# Antibody variants against Proteus mirabilis NPr

An isoleucine on a helix of the phosphocarrier protein NPr, from Proteus mirabilis, lay where the heavy and light chains of a designed antibody Fv met. Around it spread a hydrophobic patch bordered by acidic loops. Structures and effects on binding were all computed with a model, and none was measured.

Target sequence: MTQYRRVAIKNRLGMHARPAMKLFDLVNTFQSTVTLRNHEGVEAQADSVIAMLMLDSEQGSHIDIEASGCDEKEAIDAIIALFESGFDED

Starting design: VH: QITLKESGPTLVKPTQTLTLTCTVSGFSLSKTHVNWIRQPPGKALEWLGVIVRNGHTLYNAAFMSRLTITKDNSKNQVVLTMNNMDPVDTATYYCARLIKQGGRLVLDYWGQGTLVTVSS VL: DIQMTQSPSSLSASVGDRVTITCKASQDIYKYLAWYQQKPGKAPKLLIYDADILHTGVPDRFSGSGYGTDFTFTISSLQPEDIATYFCQQYKGTMFTFGQGTKLEIK

The predicted pose of the binder on its target:
């Protein structure tokens, strides 16, 4: 089974190095595989920080998130919370 | 034709700051990503960092305290600045274009490289 | 960081020989692996990405295989123009890392 969610980028600087590293670290606490897709259809696996940076996602844009694995529901809920907090940035 | 060309000093003294410029042609820096990679003599390539099309950067943790990558889209230039050079930093320095092809990351075009020697 | 260990470090072969080079990753990198050719004094040239997909314009005597931690690069019939150093690169995790290279010589 697979979990799908769409989230908005809330933080002012978008998907730069710090959010990408935070998301990488969070995803590594789960067994699920996580894929991000930006508004241009560019995909990034959340197990590659460089790929996530290349999504080039800015404040106000949307990201589609797919999580698949034994803990997919817990993974996607945690990922959504991280996006909704704006990655704890001003 | 896609090209990247590194330019800057070939000899640097220990403790000095290295500044290298990558001049690109045949593609837009506003639409693609550029990496800096170096190769010490007889050793493996070392990735230094990337600047992505929107100007965000990511650095190799081993170098991030003394490394800065910037760019000027209108001048087609990507600039590497590396502080506090040491003889172990002697290497050939490359810039390379990063693209996504078939869903995978590839360094498809590289500059010819420039040898930087750090010596008293 | 993910370390790439390449073997052999050098290799001598005759024209027409089958040549095999290996890379081992310190962690599972799935298929996130590329192979490059670098001739002396020249920039690296991409040959293979995603472990087994030939880059555009690369002759089909070059091939790659592998998944996870163990990867193989093969030249099915060595040509004189294939004399170079070959190295692998992974792109999983937080940064790119490279194998130390395999210098390929004639004879």
């Amino acid at each position: 089974m697979t979990q799908y969610r769409r989230v908005a980028i809330k933080n002012r600087l978008g998907m730069h190095a710090r959010p990408a590293m935070k998301l990488f670290d969070l995803v590594n606490t789960f067994q699920s595989t996580v894929t991000l897709r930006n508004h241009e259809g560019v995909e990034a696996q959340a197990d590659s920080v460089i790929a996530m940076l290349m999504l080039d996602s800015e404040q106000g844009s949307h990201i589609d998130i797919e999580a698949s694995g034994c803990d997919e529901k817990e993974a996607i809920d945690a990922i959504i919370a991280l996006f909704e907090s704006g990655f704890d940035e001003d | 034709q896609i090209t990247l060309k590194e330019s800057g000093p070939t000899l640097v003294k220990p403790t000095q700051t290295l500044t290298l410029t990558c001049t690109v042609s045949g593609f837009s820096l506003s639409k693609t990503h550029v990496n800096w990679i170096r190769q010490p003599p007889g050793k493996a390539l070392e990735w230094l960092g990337v600047i992505v099309r929107n100007g965000h950067t990511l650095y190799n943790a081993a170098f991030m305290s003394r490394l800065t990558i910037t760019k000027d889209n209108s001048k087609n230039q990507v600039v590497l600045t590396m502080n506090n050079m040491d003889p172990v930093d002697t290497a050939t320095y490359y810039c390379a274009r990063l693209i996504k092809q078939g869903g995978r990351l590839v360094l498809d075009y590289w500059g010819q490289g420039t040898l930087v020697t750090v010596s008293s | 960081d993910i370390q790439m260990t390449q073997s052999p470090s050098s290799l001598s072969a005759s024209v027409g020989d089958r040549v095999t080079i290996t890379c081992k990753a310190s962690q599972d990198i799935y298929k996130y692996l590329a192979w490059y050719q670098q001739k002396p004094g020249k920039a690296p040239k991409l040959l293979i990405y995603d472990a087994d997909i030939l880059h555009t314009g690369v002759p089909d005597r070059f091939s790659g295989s592998g998944y996870g931690t163990d990867f193989t690069f093969t030249i099915s019939s060595l040509q004189p123009e294939d004399i170079a150093t070959y190295f692998c690169q992974q792109y999983k995790g937080t940064m790119f890392t490279f194998g130390q290279g395999t210098k390929l010589e004639i004879k």

Binder residues carry H: for the heavy chain or L: for the light chain, and target residues have no prefix. Numbering is sequential along each chain. Each trial was compared with the working design, the best one up to that point.

At the start, the isoleucine, I50, touched H:W47, H:L58, H:L105 and L:F96, while nearby M54 rested against H:H33, H:L98 and H:L105. CDR-H2 faced E40 and D56, and CDR-L3 ran along D47, S48 and V49.

## 1. H:L105F

Against the starting design, the H:L105F variant lost on predicted affinity. The CDR-H3 leucine had fitted against I50, A51 and M54, whereas phenylalanine gave up I50. The rigid ring probably suited this helix less well than a branched side chain, despite new hydrogen bonds elsewhere. The leucine stayed.

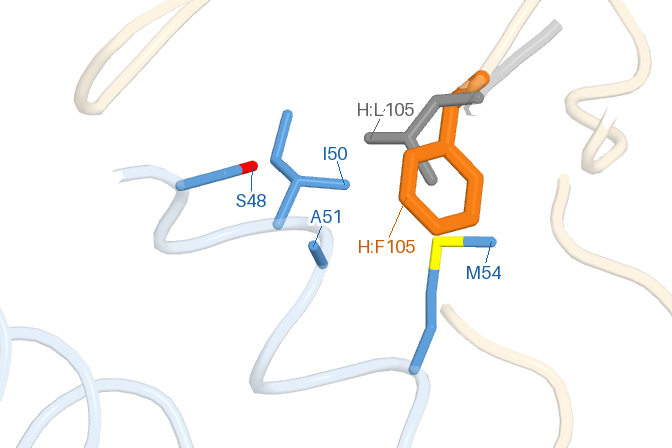
H:L105F, with the old side chain in gray, the new one in orange, and target residues S48, I50, A51 and M54 in blue. Throughout, dashed lines are the polar contacts of just the one model drawn; the text counts only contacts that most of the models share.

## 2. H:H56N/L:Y30R

With H:H56N/L:Y30R, the modelled interaction was reinforced, and this variant became the working design. In CDR-L1, tyrosine had only grazed D47, while the positively charged arginine formed a salt bridge with it. In CDR-H2, asparagine kept the histidine's contacts with H16 and L53 but lost its hydrogen bond to the L13 backbone. The new charge pair seemed the likelier cause, though this trial alone could not separate the replacements.

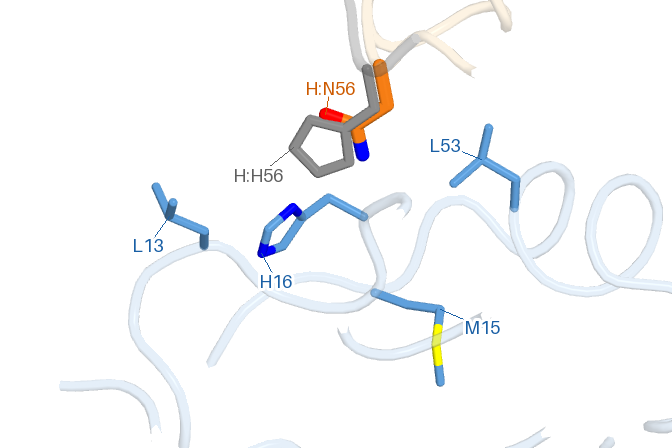
H:H56N beside target residues L13, M15, H16 and L53.

## 3. H:R53Y/L:G93W

Applied to the working design, H:R53Y/L:G93W was predicted to disfavor binding strongly, and it was dropped. Tyrosine in CDR-H2 traded the arginine's salt bridges with E40 and D56 for packing against M54 and a hydrogen bond to its backbone. Tryptophan in CDR-L3 reached F24 and N28 but lost the glycine's backbone hydrogen bonds with D47 and V49. Both flanks of the site thus lost polar anchors, and either loss could have been responsible.

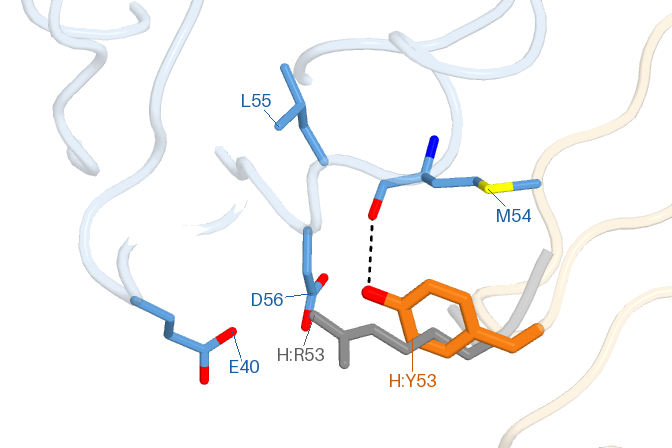
H:R53Y with target residues E40, M54, L55 and D56.

## 4. H:K100Y/L:Y32K

The H:K100Y/L:Y32K variant was expected to bind about as strongly as the working design and was not kept. Tyrosine in CDR-H3 preserved the lysine's contacts with V42, E43 and M54 and spread onto A44 and A51. However, H:L98 and H:L105 came away from M54, and the new CDR-L1 lysine scarcely reached Q45, where L:Y32 had rested. The gains and losses may have cancelled.

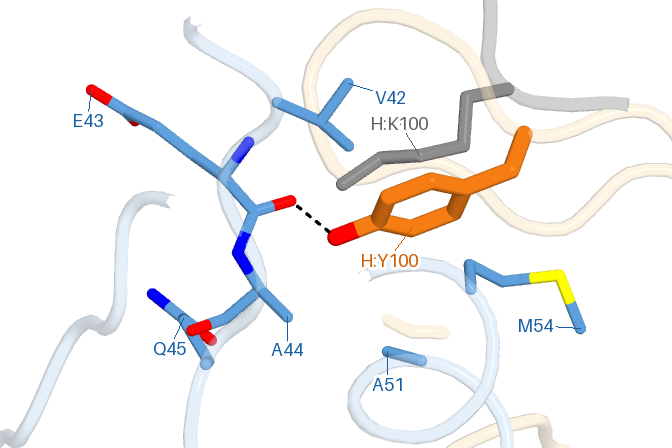
H:K100Y with target residues V42, E43, A44, A51 and M54.

## 5. L:M95G

The L:M95G variant roughly tied with the working design on computed affinity. Neither methionine nor glycine at this CDR-L3 position did more than brush I50, which suggested that the side chain contributed little. The contacts of H:K100 with M54 and L:Y32 with Q45 lapsed without evident cost. The working design was unchanged.

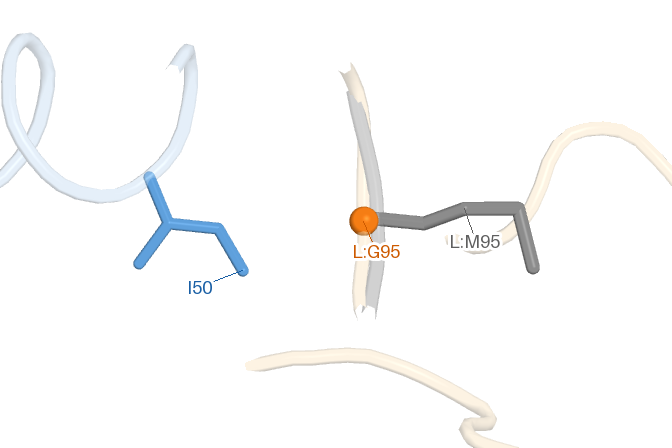
L:M95G near target residue I50.

## 6. H:N56Q/H:I99V/L:K92E

Due to H:N56Q/H:I99V/L:K92E, the predicted interaction was severely undermined, and the set was discarded. L:K92 had formed a salt bridge with D47, and glutamate instead put a negative charge beside that aspartate. H:Q56 left L53 but hydrogen-bonded to the L13 and H16 backbones, while H:V99, like the isoleucine before it, hardly met M54. H:V52 and H:L105 also lost hydrophobic contacts. Repulsion at D47 was a plausible cause, although it was not isolated.

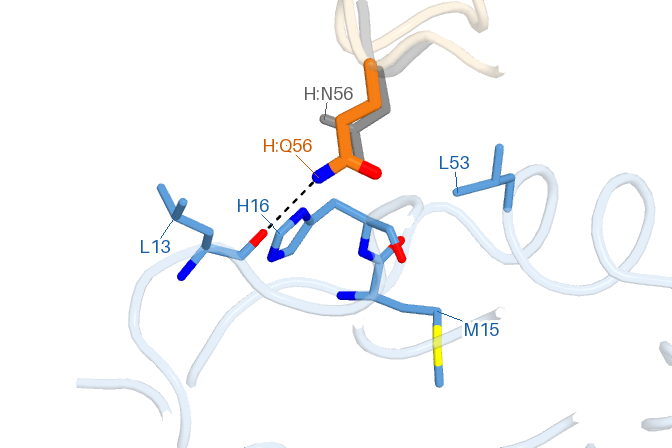
H:N56Q with target residues L13, M15, H16 and L53.

## 7. H:K31S/L:R30K

In the model, H:K31S/L:R30K was about neutral for binding, and it was not carried forward. Lysine in CDR-L1 maintained the arginine's salt bridge with D47, so either positive side chain appeared to serve. In CDR-H1, neither H:K31 nor the serine made lasting contact with the target.

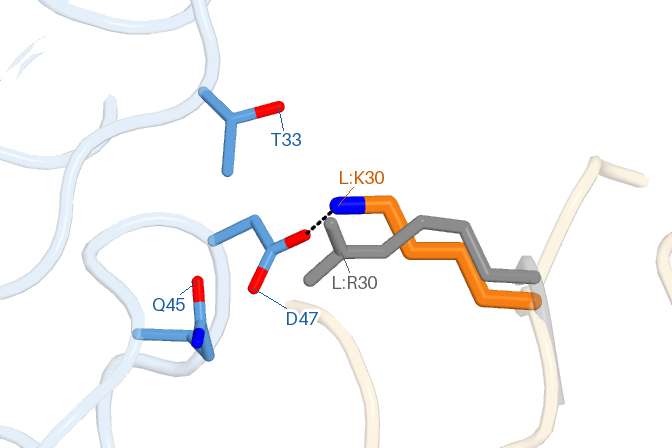
L:R30K with target residues T33, Q45 and D47.

## 8. H:N54S

The H:N54S variant was predicted to bind about as strongly as the working design, which stayed in place. Serine, small and polar, hydrogen-bonded to D56 as asparagine had, and also did so through its backbone. H:V52 took over the packing against D56. Across the interface, the salt bridge from L:R30 to D47 disappeared without a clear penalty, a reason to read individual modelled contacts cautiously.

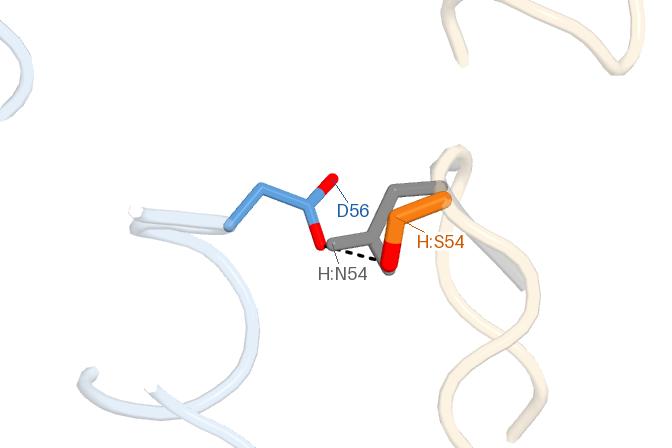
H:N54S beside target residue D56.

## 9. L:R30Y

Against the working design, the L:R30Y variant lost on predicted affinity, so the arginine stayed. Restoring the starting tyrosine reduced the salt bridge with D47 to a glancing contact. The contacts of H:K100 with M54 and L:Y32 with Q45 also went, but those losses had been harmless in trial 5. This reversal isolated the light-chain replacement of trial 2 and, together with trial 7, pointed to a preference for positive charge near D47.

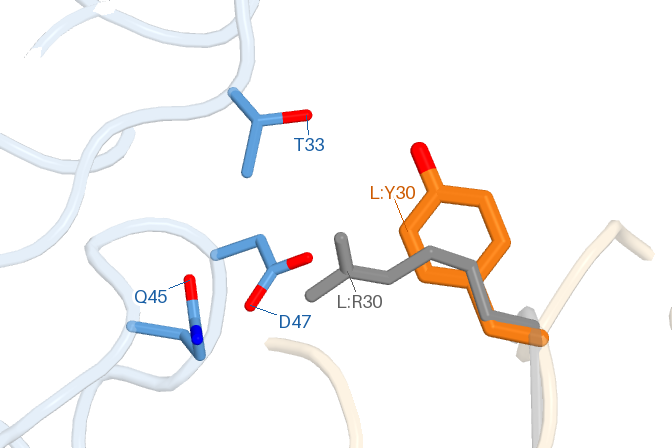
L:R30Y with target residues T33, Q45 and D47.

## 10. H:N56Y

H:N56Y left the computed strength of the interaction essentially undisturbed and was not adopted. Tyrosine kept the asparagine's contacts with H16 and L53, extended to M15 and D56, and hydrogen-bonded to the L13 and S57 backbones. Nearby H:N54 rearranged its own hydrogen bonds. The contacts did not explain why the wider footprint brought no benefit.

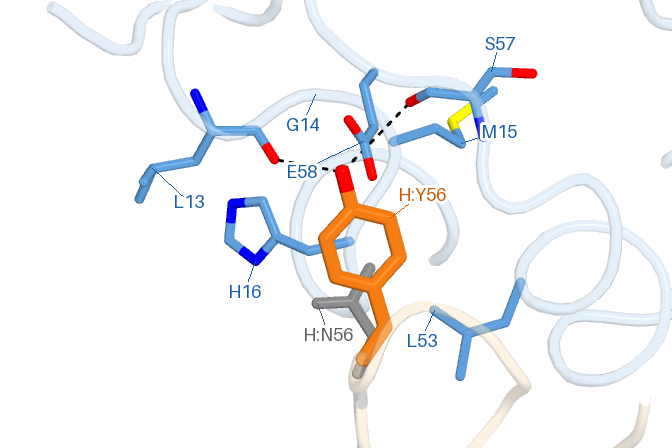
H:N56Y with target residues L13, M15, H16, L53 and S57.

## 11. H:N54R/H:V106M/L:M95G

Applied together, H:N54R/H:V106M/L:M95G slightly favored predicted binding, and all three entered the working design. Arginine gave up the asparagine's side-chain hydrogen bond to D56, bonded to that residue through its backbone, and lay against both D56 and E58. H:M106 in CDR-H3, like the valine, had no consistent target contact, and L:M95G alone had been neutral. A positive side chain beside an acidic loop offered a reasonable explanation, but its share of the small gain was uncertain.

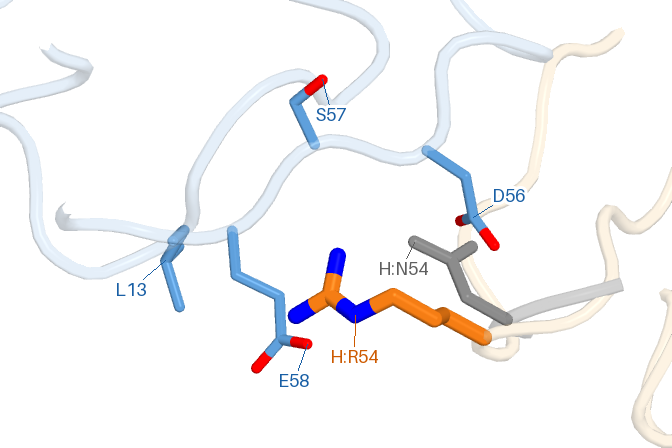
H:N54R with target residues L13, D56, S57 and E58.

## 12. L:Y91E

The L:Y91E variant was expected to bind more strongly and became the working design. Both tyrosine and glutamate at this CDR-L3 position hydrogen-bonded to S48 through the binder's backbone, which required no particular side chain. The glutamate made no new target contact, so the contacts left this improvement unexplained.

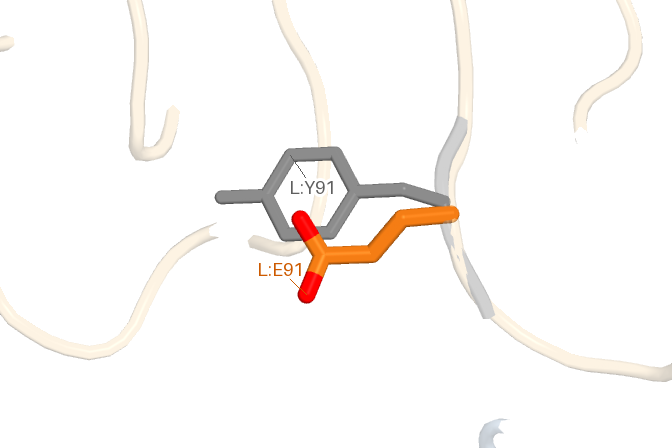
L:Y91E, with no target residue close enough to be drawn.

## 13. H:L98P/L:G93T

The H:L98P/L:G93T variant lost to the working design on modelled affinity and was set aside. Proline in CDR-H3 surrendered most of the leucine's contact with M54. In the same loop, H:K100 lost its hydrogen bond to the E43 backbone and H:L105 left I50, perhaps because proline constrained the loop's shape. Threonine in CDR-L3 retained the backbone bonds with D47 and V49 and added contact with F24. The cost could not be assigned to either replacement alone.

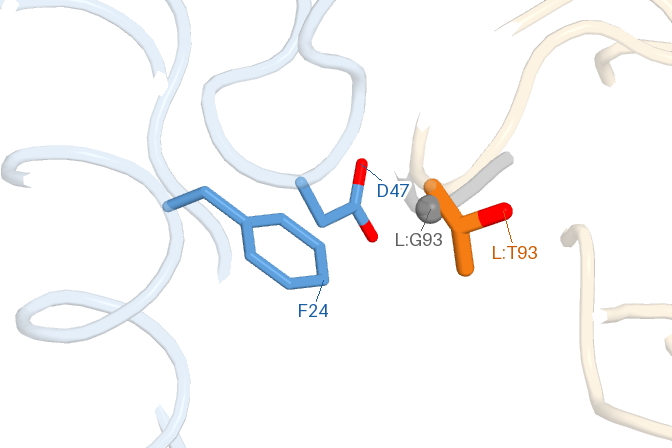
L:G93T with target residues F24 and D47.

## 14. L:G93F

Due to L:G93F, the predicted interaction was undermined, and the glycine stayed. Phenylalanine leaned against F24 and kept the backbone hydrogen bond with V49, but lost the one with D47. Tryptophan had also disrupted this pairing, whereas the smaller threonine had preserved it. A bulky ring probably hindered the close approach of the two backbones, costing more than the aromatic contact returned.

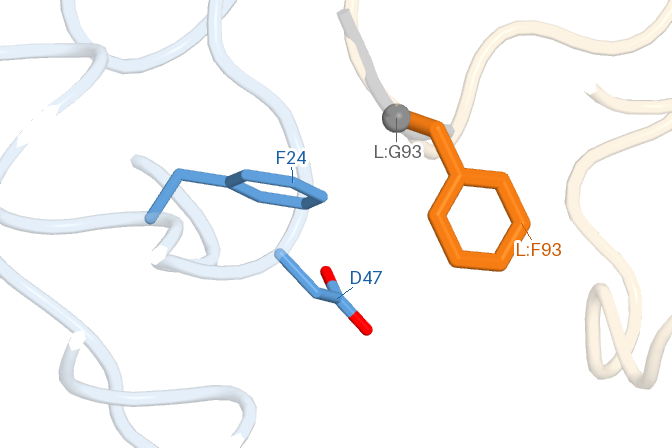
L:G93F with target residues F24 and D47.

## 15. H:R54N/L:I53T/L:E91G

Applied to the working design, H:R54N/L:I53T/L:E91G disfavored computed binding and was not retained. Asparagine hydrogen-bonded to D56 but lacked the salt bridge with E58 that H:R54 showed in the working design. In CDR-L2, neither L:I53 nor the threonine engaged the target steadily, and L:G91 kept the backbone bond to S48. The decline might have reflected the lost charge pair, removal of the glutamate that helped in trial 12, or both.

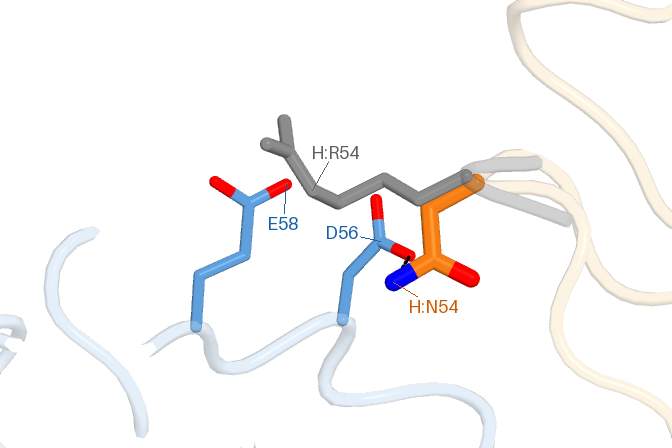
H:R54N with target residues D56 and E58.

## 16. H:L98Y/L:Y32T

The H:L98Y/L:Y32T variant was predicted to bind far less strongly and was dropped. Tyrosine reached I50 as well as the leucine's partner M54, but H:L105 lost I50 and H:K100 lost its bond to the E43 backbone, as in trial 13. The short threonine in CDR-L1 no longer met Q45. Crowding in CDR-H3 and the missing light-chain ring could each have contributed.

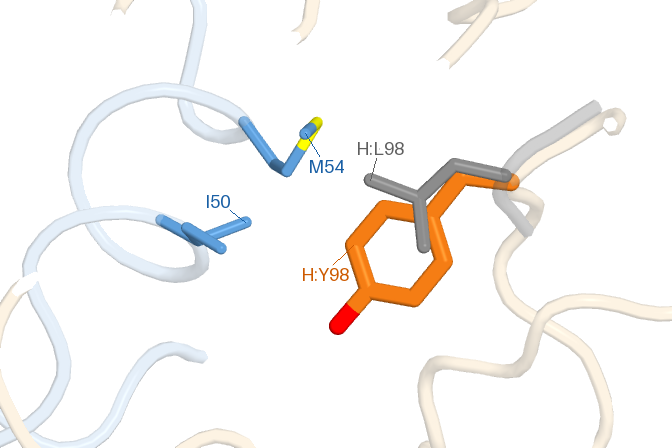
H:L98Y with target residues I50 and M54.

## 17. H:L58K

Against the working design, the H:L58K variant lost on predicted affinity, and the leucine stayed. That CDR-H2 leucine had covered V49 and I50, while lysine kept V49 but exchanged I50 for M21. H:R54 also traded its salt bridge with E58 for hydrogen bonds to the target backbone. A charged side chain was probably a poor match for this hydrophobic surface.

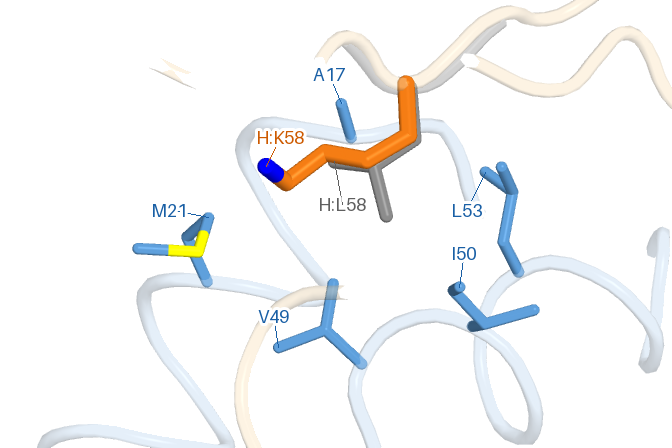
H:L58K with target residues A17, M21, V49, I50 and L53.

## The resulting design

The best design overall was the variant from trial 12, whose predicted binding was far better than that of the start. It carried H:N54R/H:H56N/H:V106M/L:Y30R/L:Y91E/L:M95G, and its interface was modelled with confidence.

Final design: VH: QITLKESGPTLVKPTQTLTLTCTVSGFSLSKTHVNWIRQPPGKALEWLGVIVRRGNTLYNAAFMSRLTITKDNSKNQVVLTMNNMDPVDTATYYCARLIKQGGRLMLDYWGQGTLVTVSS VL: DIQMTQSPSSLSASVGDRVTITCKASQDIRKYLAWYQQKPGKAPKLLIYDADILHTGVPDRFSGSGYGTDFTFTISSLQPEDIATYFCQQEKGTGFTFGQGTKLEIK

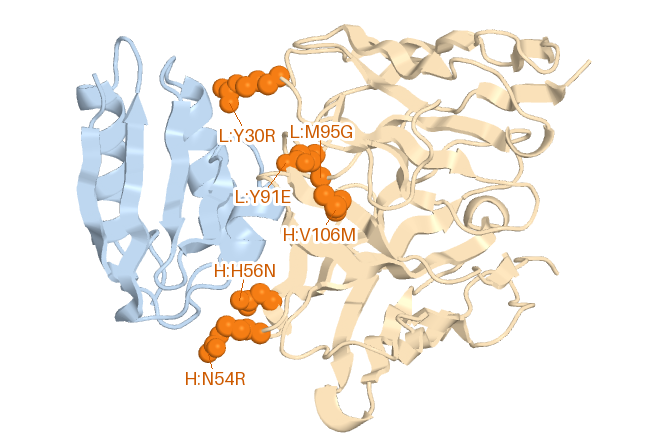
The whole final complex, with the target in pale blue, the binder in pale orange, and side chains that differ from the start as orange spheres.

## What NPr wanted from a binder

At the hydrophobic center of V49, I50, A51 and M54, the predictions favored medium-sized aliphatic side chains: H:L58, H:L98 and H:L105, accompanied by the rings of H:W47 and L:F96. Every variant in which H:L105 left I50 fared worse.

Along the acidic border, they favored positive charge. The clearest case was L:R30 opposite D47, where lysine also appeared to serve. Support for L:K92 at D47, H:R53 at E40 and D56, and H:R54 at E58 came only from combined replacements. In CDR-L3, the predictions preferred the small L:G93, whose backbone paired with D47 and V49, and L:E91 over tyrosine, for reasons the contacts did not reveal.

The predictions argued against aromatic rings in place of H:L105 or L:G93 and against lysine in place of H:L58. Less directly, they disfavored proline or tyrosine in place of H:L98 and an acid in place of L:K92. Extra contacts from tyrosine at H:N56 or H:K100 brought no evident gain. The favored binder combined closely fitting leucines over the helix, an unobstructed CDR-L3 backbone, and positive side chains facing the acidic loops.